The starting design was a 117-residue nanobody modelled against a PqqD family protein from a Candidatus Helarchaeota archaeon.

Target sequence: MIIEDYALKPSHLGEKVGLNAAERTIFLKNEDGNVSEVLPLVYILWRKANGVNSLEDIIEYTIQRTQKKRDFVVKIVTDVFSNLKENKLIDI

Starting nanobody sequence: QVQLQESGGGLVEAGGSLRLSCLGSGLFDSFAVVGWFRQAPGKEREFVASIDFVGDTTNYADSVKGRFTISRDNAKNTVYLQMSSLKPEDTAVYYCAGKTFFPKYVWGQGTQVTVSS

Modelled complex:
């Protein structure tokens, strides 16, 4: 899936159900009961998907957090949200 | 689908330099962390260096600090290991390994580095 409409306002689905402190990962369970293991940046972006923040808002947040160029950040954010959609962890 | 491919290995004299490259490819080719590992004959694979996706956080094994530098070119989706002041003890197969943001652990095929005295 390719995400090109940055005015969309995604909403996260599922819930945080745990973490692995040794690997510094977080477990997110979707509504079907399937668990995905994600790194902290993915968890933060998932939380930012609150039905109010647009993808553009989330991209701007990530630019400010990382101080990286927009084209690099857009690639990261869109890849993350595409993967979250595949795992039924966002409504977009 | 996500793949890593090493290049740049070879034979080099002690004290010399060599630059290894690790090229990422695939649908999710934005790696959260990329690193280098090495394995000498008869030894366990050991960590050499790693770099995060923004290039701000690097880690090195004590045995290579000051001699090796890891860097990342995000436009080319490539991670480099610049090796300097090479020693015969650095002789090994060098593996590139990566961790995606939904952590899948991906290993390259390896590239031989041989340091002659």
């Amino acid at each position: 899936m390719i995400i090109e409409d940055y005015a969309l306002k995604p909403s996260h689905l599922g819930e945080k159900v745990g973490l692995n402190a040794a690997e510094r990962t977080i477990f997110l369970k979707n509504e079907d009961g399937n668990v995905s293991e994600v790194l902290p940046l993915v968890y933060i972006l998932w939380r930012k998907a609150n039905g109010v923040n647009s993808l553009e808002d989330i991209i701007e947040y990530t630019i400010q957090r990382t101080q990286k160029k927009r084209d690099f950040v857009v690639k990261i954010v869109t890849d993350v949200f595409s993967n979250l959609k595949e795992n039924k962890l966002i409504d977009i | 689908q996500v793949q890593l491919q090493e290049s740049g290995g070879g034979l080099v004299e002690a004290g010399g330099s060599l630059r290894l490259s690790c090229l990422g490819s695939g649908l999710f080719d934005s790696f959260a962390v990329v690193g280098w590992f090495r394995q000498a004959p008869g030894k366990e694979r050991e960590f050499v260096a790693s770099i995060d996706f923004v290039g701000d956080t690097t880690n090195y094994a004590d045995s290579v600090k000051g001699r090796f530098t890891i860097s990342r070119d995000n436009a080319k989706n490539t991670v480099y290991l610049q090796m300097s002041s090479l020693k015969p003890e650095d002789t090994a197969v060098y593996y590139c390994a990566g961790k995606t943001f939904f952590p899948k652990y991906v290993w390259g095929q390896g590239t031989q580095v041989t340091v002659s005295s």

Residues are numbered sequentially along each chain, not by an antibody scheme. All structures and changes in binding were computed, not measured.

In CDR3, Phe101 formed a backbone-to-backbone hydrogen bond with target Leu39 and lay against Leu41, Val42 and Ile76. Phe102 rested on target Val38, Val42, Asn83 and Leu84, Pro103 on Glu37, Val38 and Leu39, and Lys99 on Leu39, while Tyr105 hydrogen-bonded to target Glu23. CDR1 Asp29 made a salt bridge with target Lys75. In CDR2, Val54 met target Thr66 and Asp56 paired with Lys68. Each step edited the running best and was compared with it.

Step 1, F101I/F102I, was disfavored by the calculation. Both rings had lain on largely nonpolar target surface around Val42, and with isoleucines the nanobody had no reliable placement. Shorter, branched side chains may have covered that surface poorly, though the two edits could not be separated.

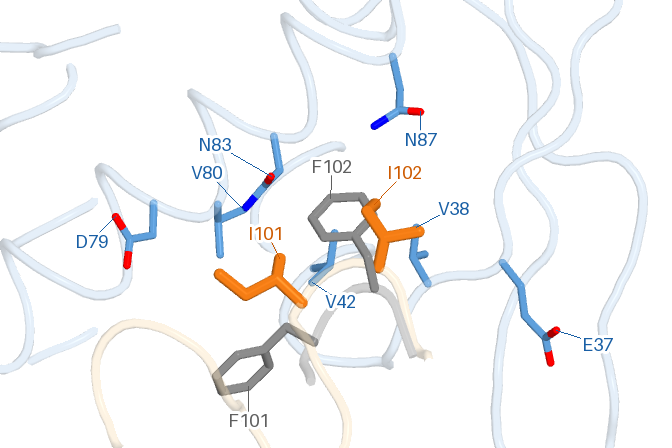
F101I/F102I near target Val38, Val42 and Asn83, with old side chains gray, new ones orange and target residues blue. Dashes in these pictures mark polar contacts in a single prediction; only those that persist from model to model count as bonds in the text.

Step 2, D29E/F102D, was computed to be unfavorable. It lengthened the acid that had paired with target Lys75 and put a carboxylate where Phe102 had met target Val38, Val42 and Leu84. The pose became uncertain. Burying a charge there would probably be costly, but either edit could have contributed.

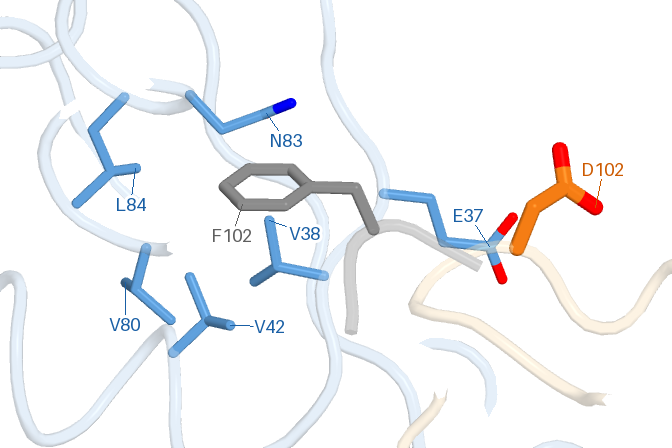
F102D, laid onto the earlier pose, near target Val38, Val42 and Leu84.

The calculation disfavored step 3, D29L. Leucine could not keep the salt bridge from CDR1 to target Lys75, and no dependable pose emerged. The lost charge, the added bulk or both might have been responsible.

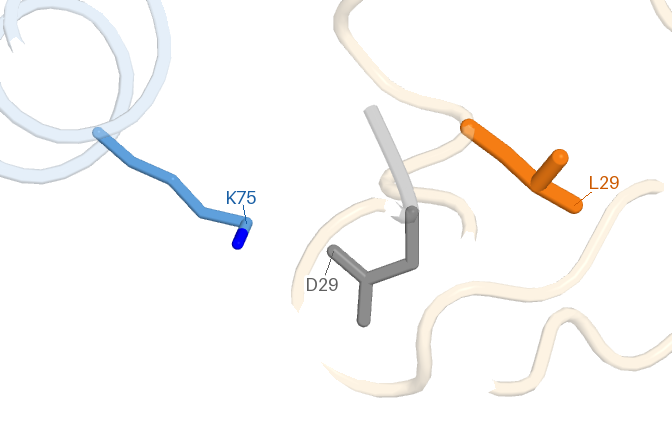
D29L, laid onto the earlier pose, beside target Lys75.

In step 4, F53Y/F102T was computed to be unfavorable. CDR2 Phe53, which only grazed target Phe72, gained a hydroxyl, while the ring at 102 gave way to a small polar side chain. The binding mode was unresolved, and lost nonpolar coverage in CDR3 was one plausible cause.

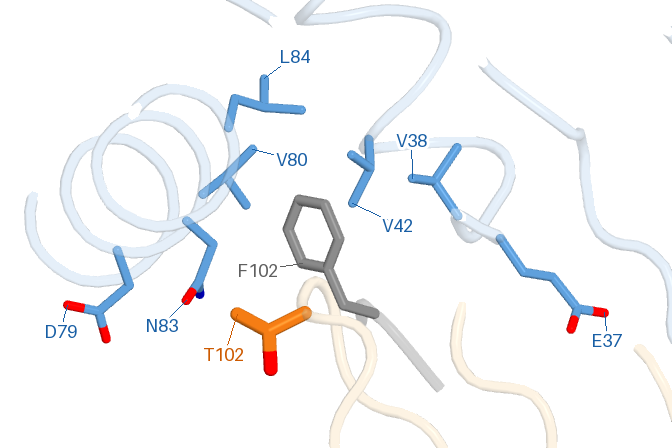
F102T near target Val38, Val42, Asn83 and Leu84.

F102S, step 5, was disfavored as well. This lone edit left the nanobody without a settled position, suggesting that serine was too small or too polar to replace the ring over target Val38, Val42 and Leu84.

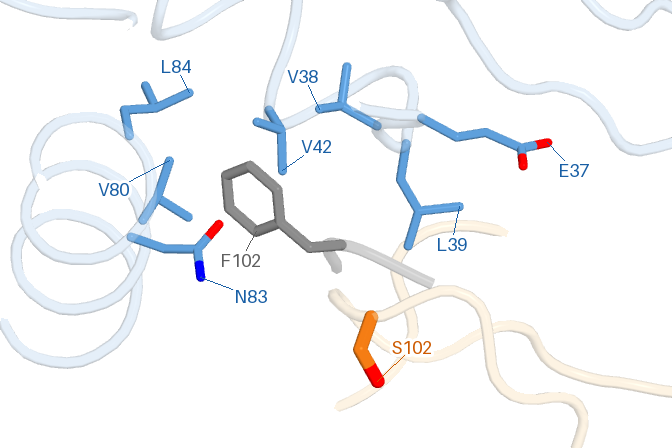
F102S near target Val38, Val42, Val80 and Leu84.

Step 6 tried F102V/P103A, which the calculation disfavored. Both CDR3 side chains shrank, including the proline that had lain along target Glu37, Val38 and Leu39. The model could not place the variant reliably, perhaps because too little side chain remained to fill the site.

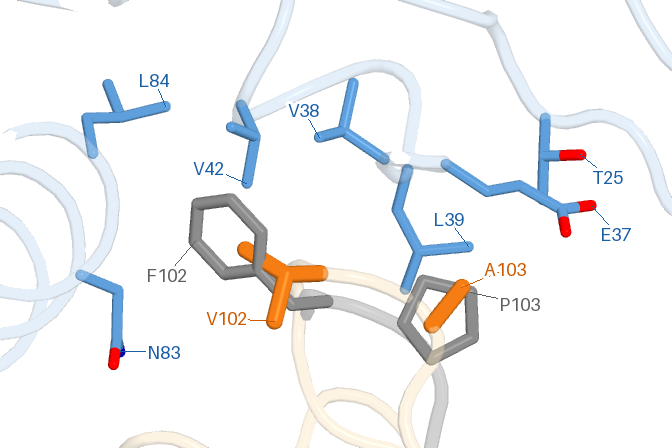
F102V/P103A near target Glu37, Val38, Leu39 and Val42.

For step 7, F102L, the computed change was unfavorable. Leucine kept the position sizeable and hydrophobic, yet the pose was again in doubt. The target pocket between Val38 and Leu84 seemed to need the breadth or flat shape of a ring.

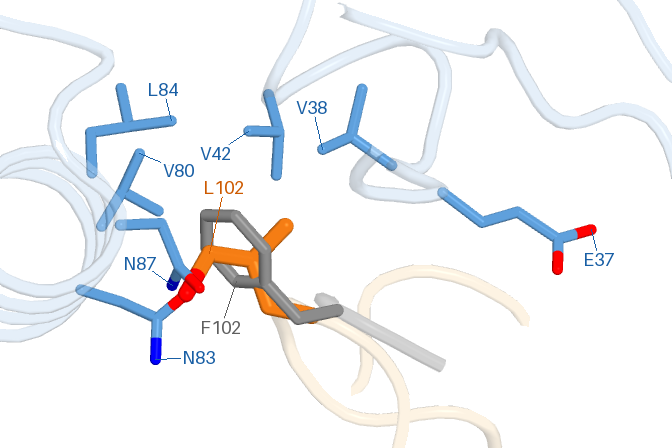
F102L near target Val38, Val42, Asn83 and Leu84.

Step 8, D56T, was computed to be about neutral. The CDR2 salt bridge to target Lys68 disappeared and threonine found no lasting partner. That ion pair apparently added little, as is common when charges can be solvated by water instead. Asp56 was retained.

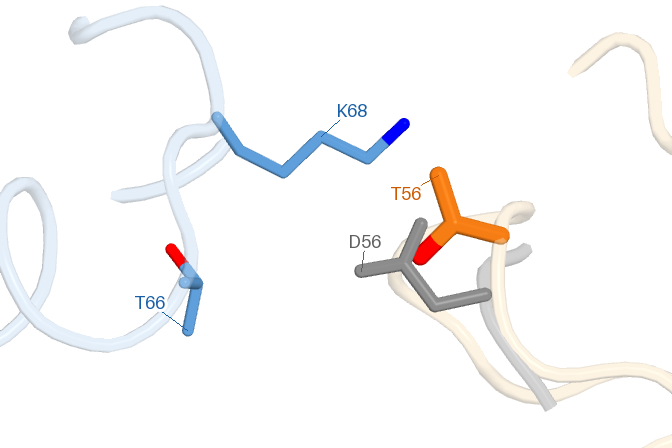
D56T near target Thr66 and Lys68.

Step 9, S30E/F102L, was disfavored by the calculation. CDR1 Ser30 had brushed target Asp79, so glutamate might have brought like charges together. No trustworthy pose resulted, but F102L alone had done the same, leaving the effect of S30E unknown.

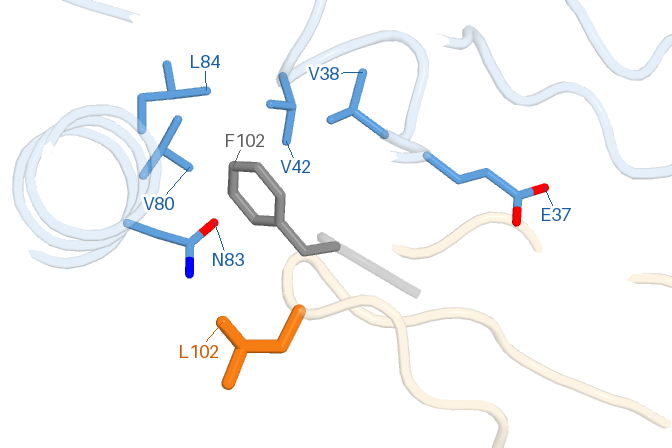
F102L near target Val38, Val42, Val80 and Leu84.

Step 10, D29G, was favored by the calculation. The salt bridge to target Lys75 went, Gly29 lightly touched Lys75, Ile76 and Asp79, and binder Ser30 gained a hydrogen bond to Asp79. Glycine's small size and flexibility may have let CDR1 settle against this helix in a way that neither aspartate nor leucine allowed. The D29G design became the running best.

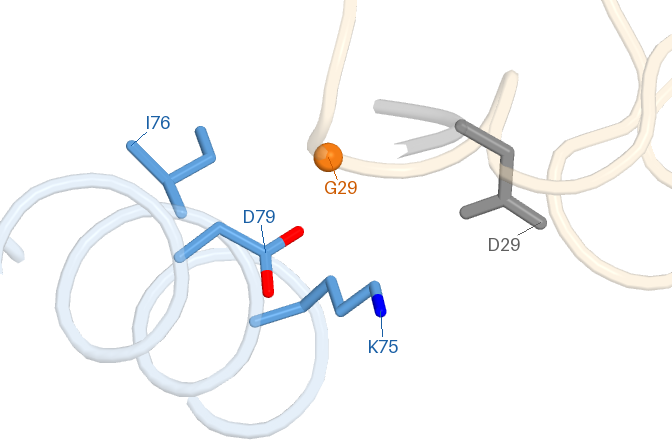
D29G near target Lys75, Ile76 and Asp79, with the old binder laid onto the new pose.

In step 11, P103S was computed to be favorable. Of the proline's target partners, Glu37, Val38 and Leu39, serine kept only Glu37, but binder Lys99 gained a salt bridge to target Glu23. Removing the rigid ring may have let CDR3 adjust to this acidic patch. P103S was carried forward with D29G.

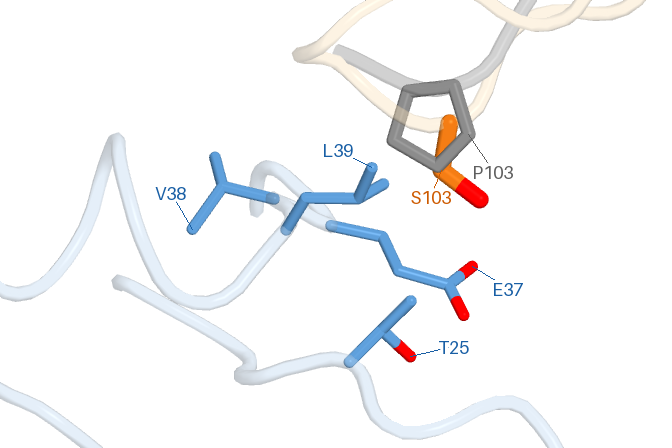
P103S near target Glu37, Val38 and Leu39.

The calculation disfavored step 12, A32S. This CDR1 position made only glancing contact with target Leu39 both before and after, so the contacts did not explain the result.

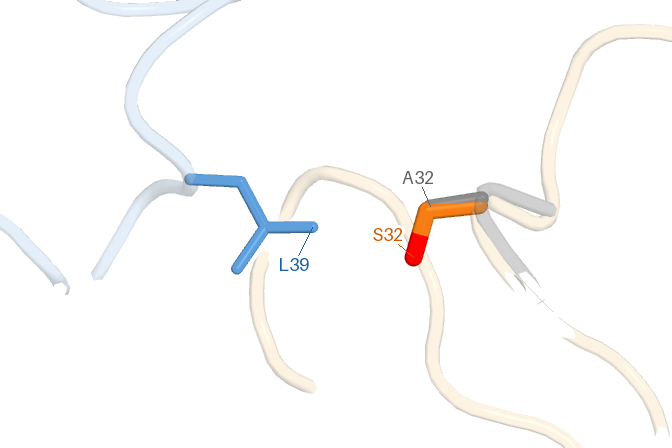
A32S beside target Leu39.

Step 13, G55F, was computed to be unfavorable. CDR2 Gly55 had skimmed target Lys68, and the new ring made no consistent contact. Binder Phe101 picked up target Val80, but Tyr105 lost its hydrogen bond to target Glu23. The ring may have disturbed the loop without burying any useful surface.

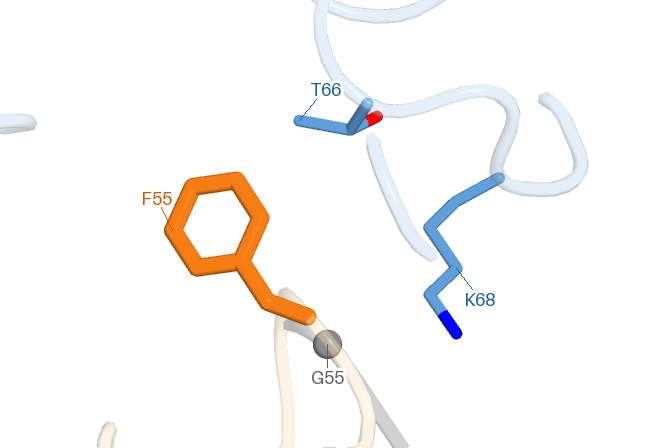
G55F near target Thr66 and Lys68.

Step 14, F53L/S103K, was strongly favored by the calculation. Phe53 had by then come to rest on target Phe72, whereas Leu53 only brushed Lys68 and Phe72. Lys103 kept serine's contact with target Glu37, added a salt bridge to it, and reached Glu23 and Leu39. Binder Lys99 and Tyr105 lost their polar links to Glu23. Lysine seemed well suited here, offering a positive tip to the acids and a hydrocarbon stem to the leucine, but neither edit was tested alone. Both joined the running best.

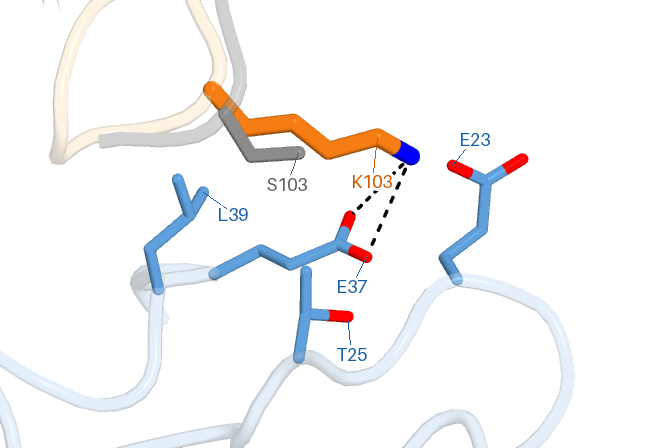
S103K near target Glu23, Glu37 and Leu39.

Step 15, the reversion G29D, was computed to be highly unfavorable. Glycine had lain lightly against target Phe72, Lys75, Ile76 and Asp79. Aspartate pressed on Lys75 and Ile76 without restoring the salt bridge. Binder Phe28 lost target Phe72 and Lys103 lost Glu23 and Leu39, although Phe101 gained contact with Leu39. A side chain at 29 appeared to shift the fit well beyond CDR1.

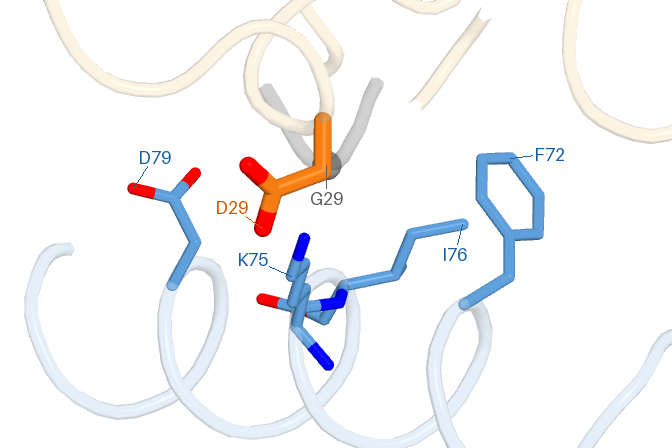
G29D near target Phe72, Lys75, Ile76 and Asp79.

The calculation strongly disfavored step 16, L53Q/F102K. A lightly engaged CDR2 leucine became polar, and a charge replaced the ring that now also reached target Val80. The pose could not be established. Lysine probably suited this nonpolar pocket poorly, though its share of the effect was not isolated.

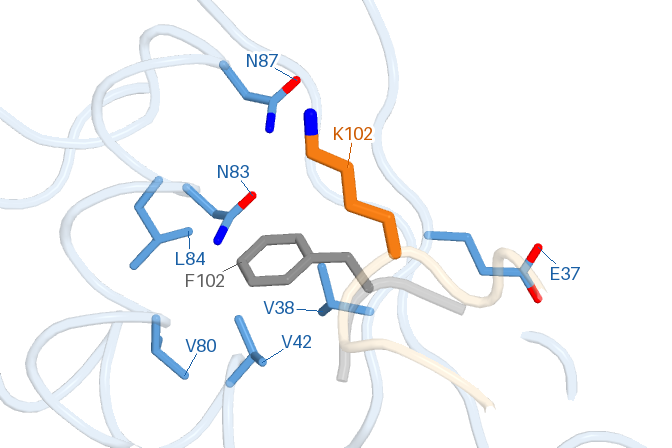
F102K, laid onto the earlier pose, near target Val38, Val42, Val80 and Leu84.

In step 17, F28D/F102S was computed to be very unfavorable. It removed the CDR1 ring lying on target Phe72 together with the ring at 102, and no credible placement remained. Since F102S had been disfavored alone, this said little about Phe28 itself.

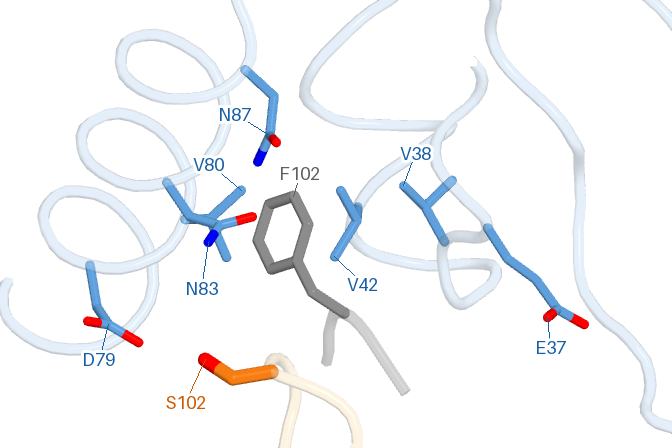
F102S near target Val38, Val42, Val80 and Asn83.

Step 18, F102T, was strongly disfavored. Replacing the ring that spanned target Val38, Val42, Val80, Asn83 and Leu84 left the pose undetermined. The edits accepted elsewhere apparently could not make up for a small polar residue here.

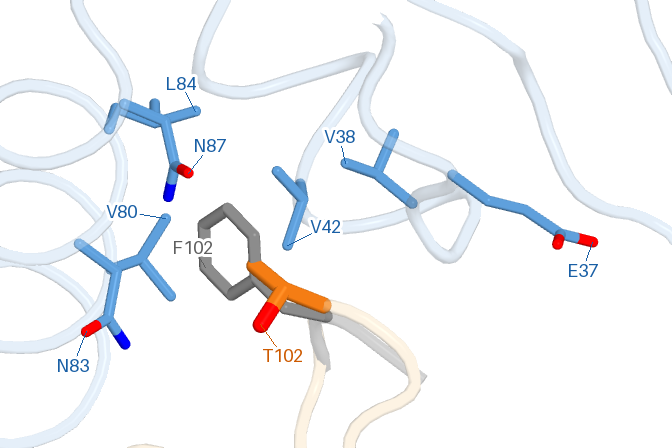
F102T near target Val38, Val42, Val80 and Leu84.

The best design overall was that of step 14, carrying D29G/F53L/S103K relative to the intervening parents, or D29G/F53L/P103K relative to the start. The calculation strongly favored it over the starting design, and its interface was predicted with confidence.

Final nanobody sequence: QVQLQESGGGLVEAGGSLRLSCLGSGLFGSFAVVGWFRQAPGKEREFVASIDLVGDTTNYADSVKGRFTISRDNAKNTVYLQMSSLKPEDTAVYYCAGKTFFKKYVWGQGTQVTVSS

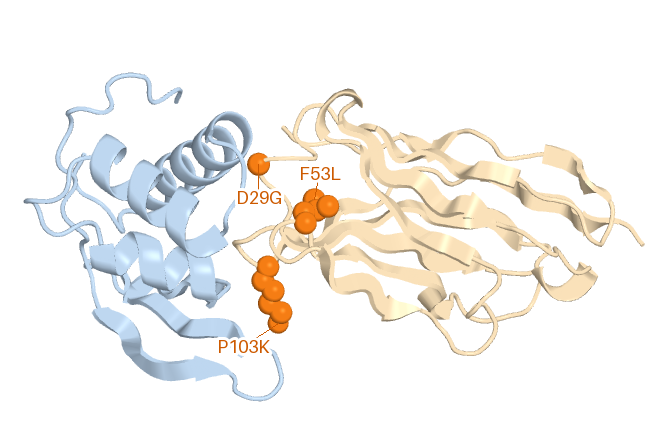
The final complex, with the target pale blue, the binder pale orange and the side chains changed by D29G/F53L/P103K as orange spheres.

For this target, the predictions favored an aromatic CDR3 core. Phe102 filled the pocket of target Val38, Val42, Val80, Asn83 and Leu84, and every variant that replaced it, whether with an aliphatic, polar or charged residue, was disfavored. Phe101 covered target Leu41, Val42 and Ile76 and bonded to the Leu39 backbone, though it was never edited alone. At 103, serine was preferred to proline, and the best design put lysine there, facing target Glu23 and Glu37.

In CDR1 the predictions favored glycine at 29, with Phe28 on target Phe72 and Ser30 hydrogen-bonded to target Asp79. CDR2 held Leu53, with Val54 on target Thr66 and hydrogen-bonded through its backbone to Lys68. The Asp56 salt bridge to that lysine seemed dispensable, and framework Arg72 left a like charge near it that went untested. The predictions argued against giving up the ring at 102, placing aspartate or leucine at 29, or using serine at 32 or phenylalanine at 55.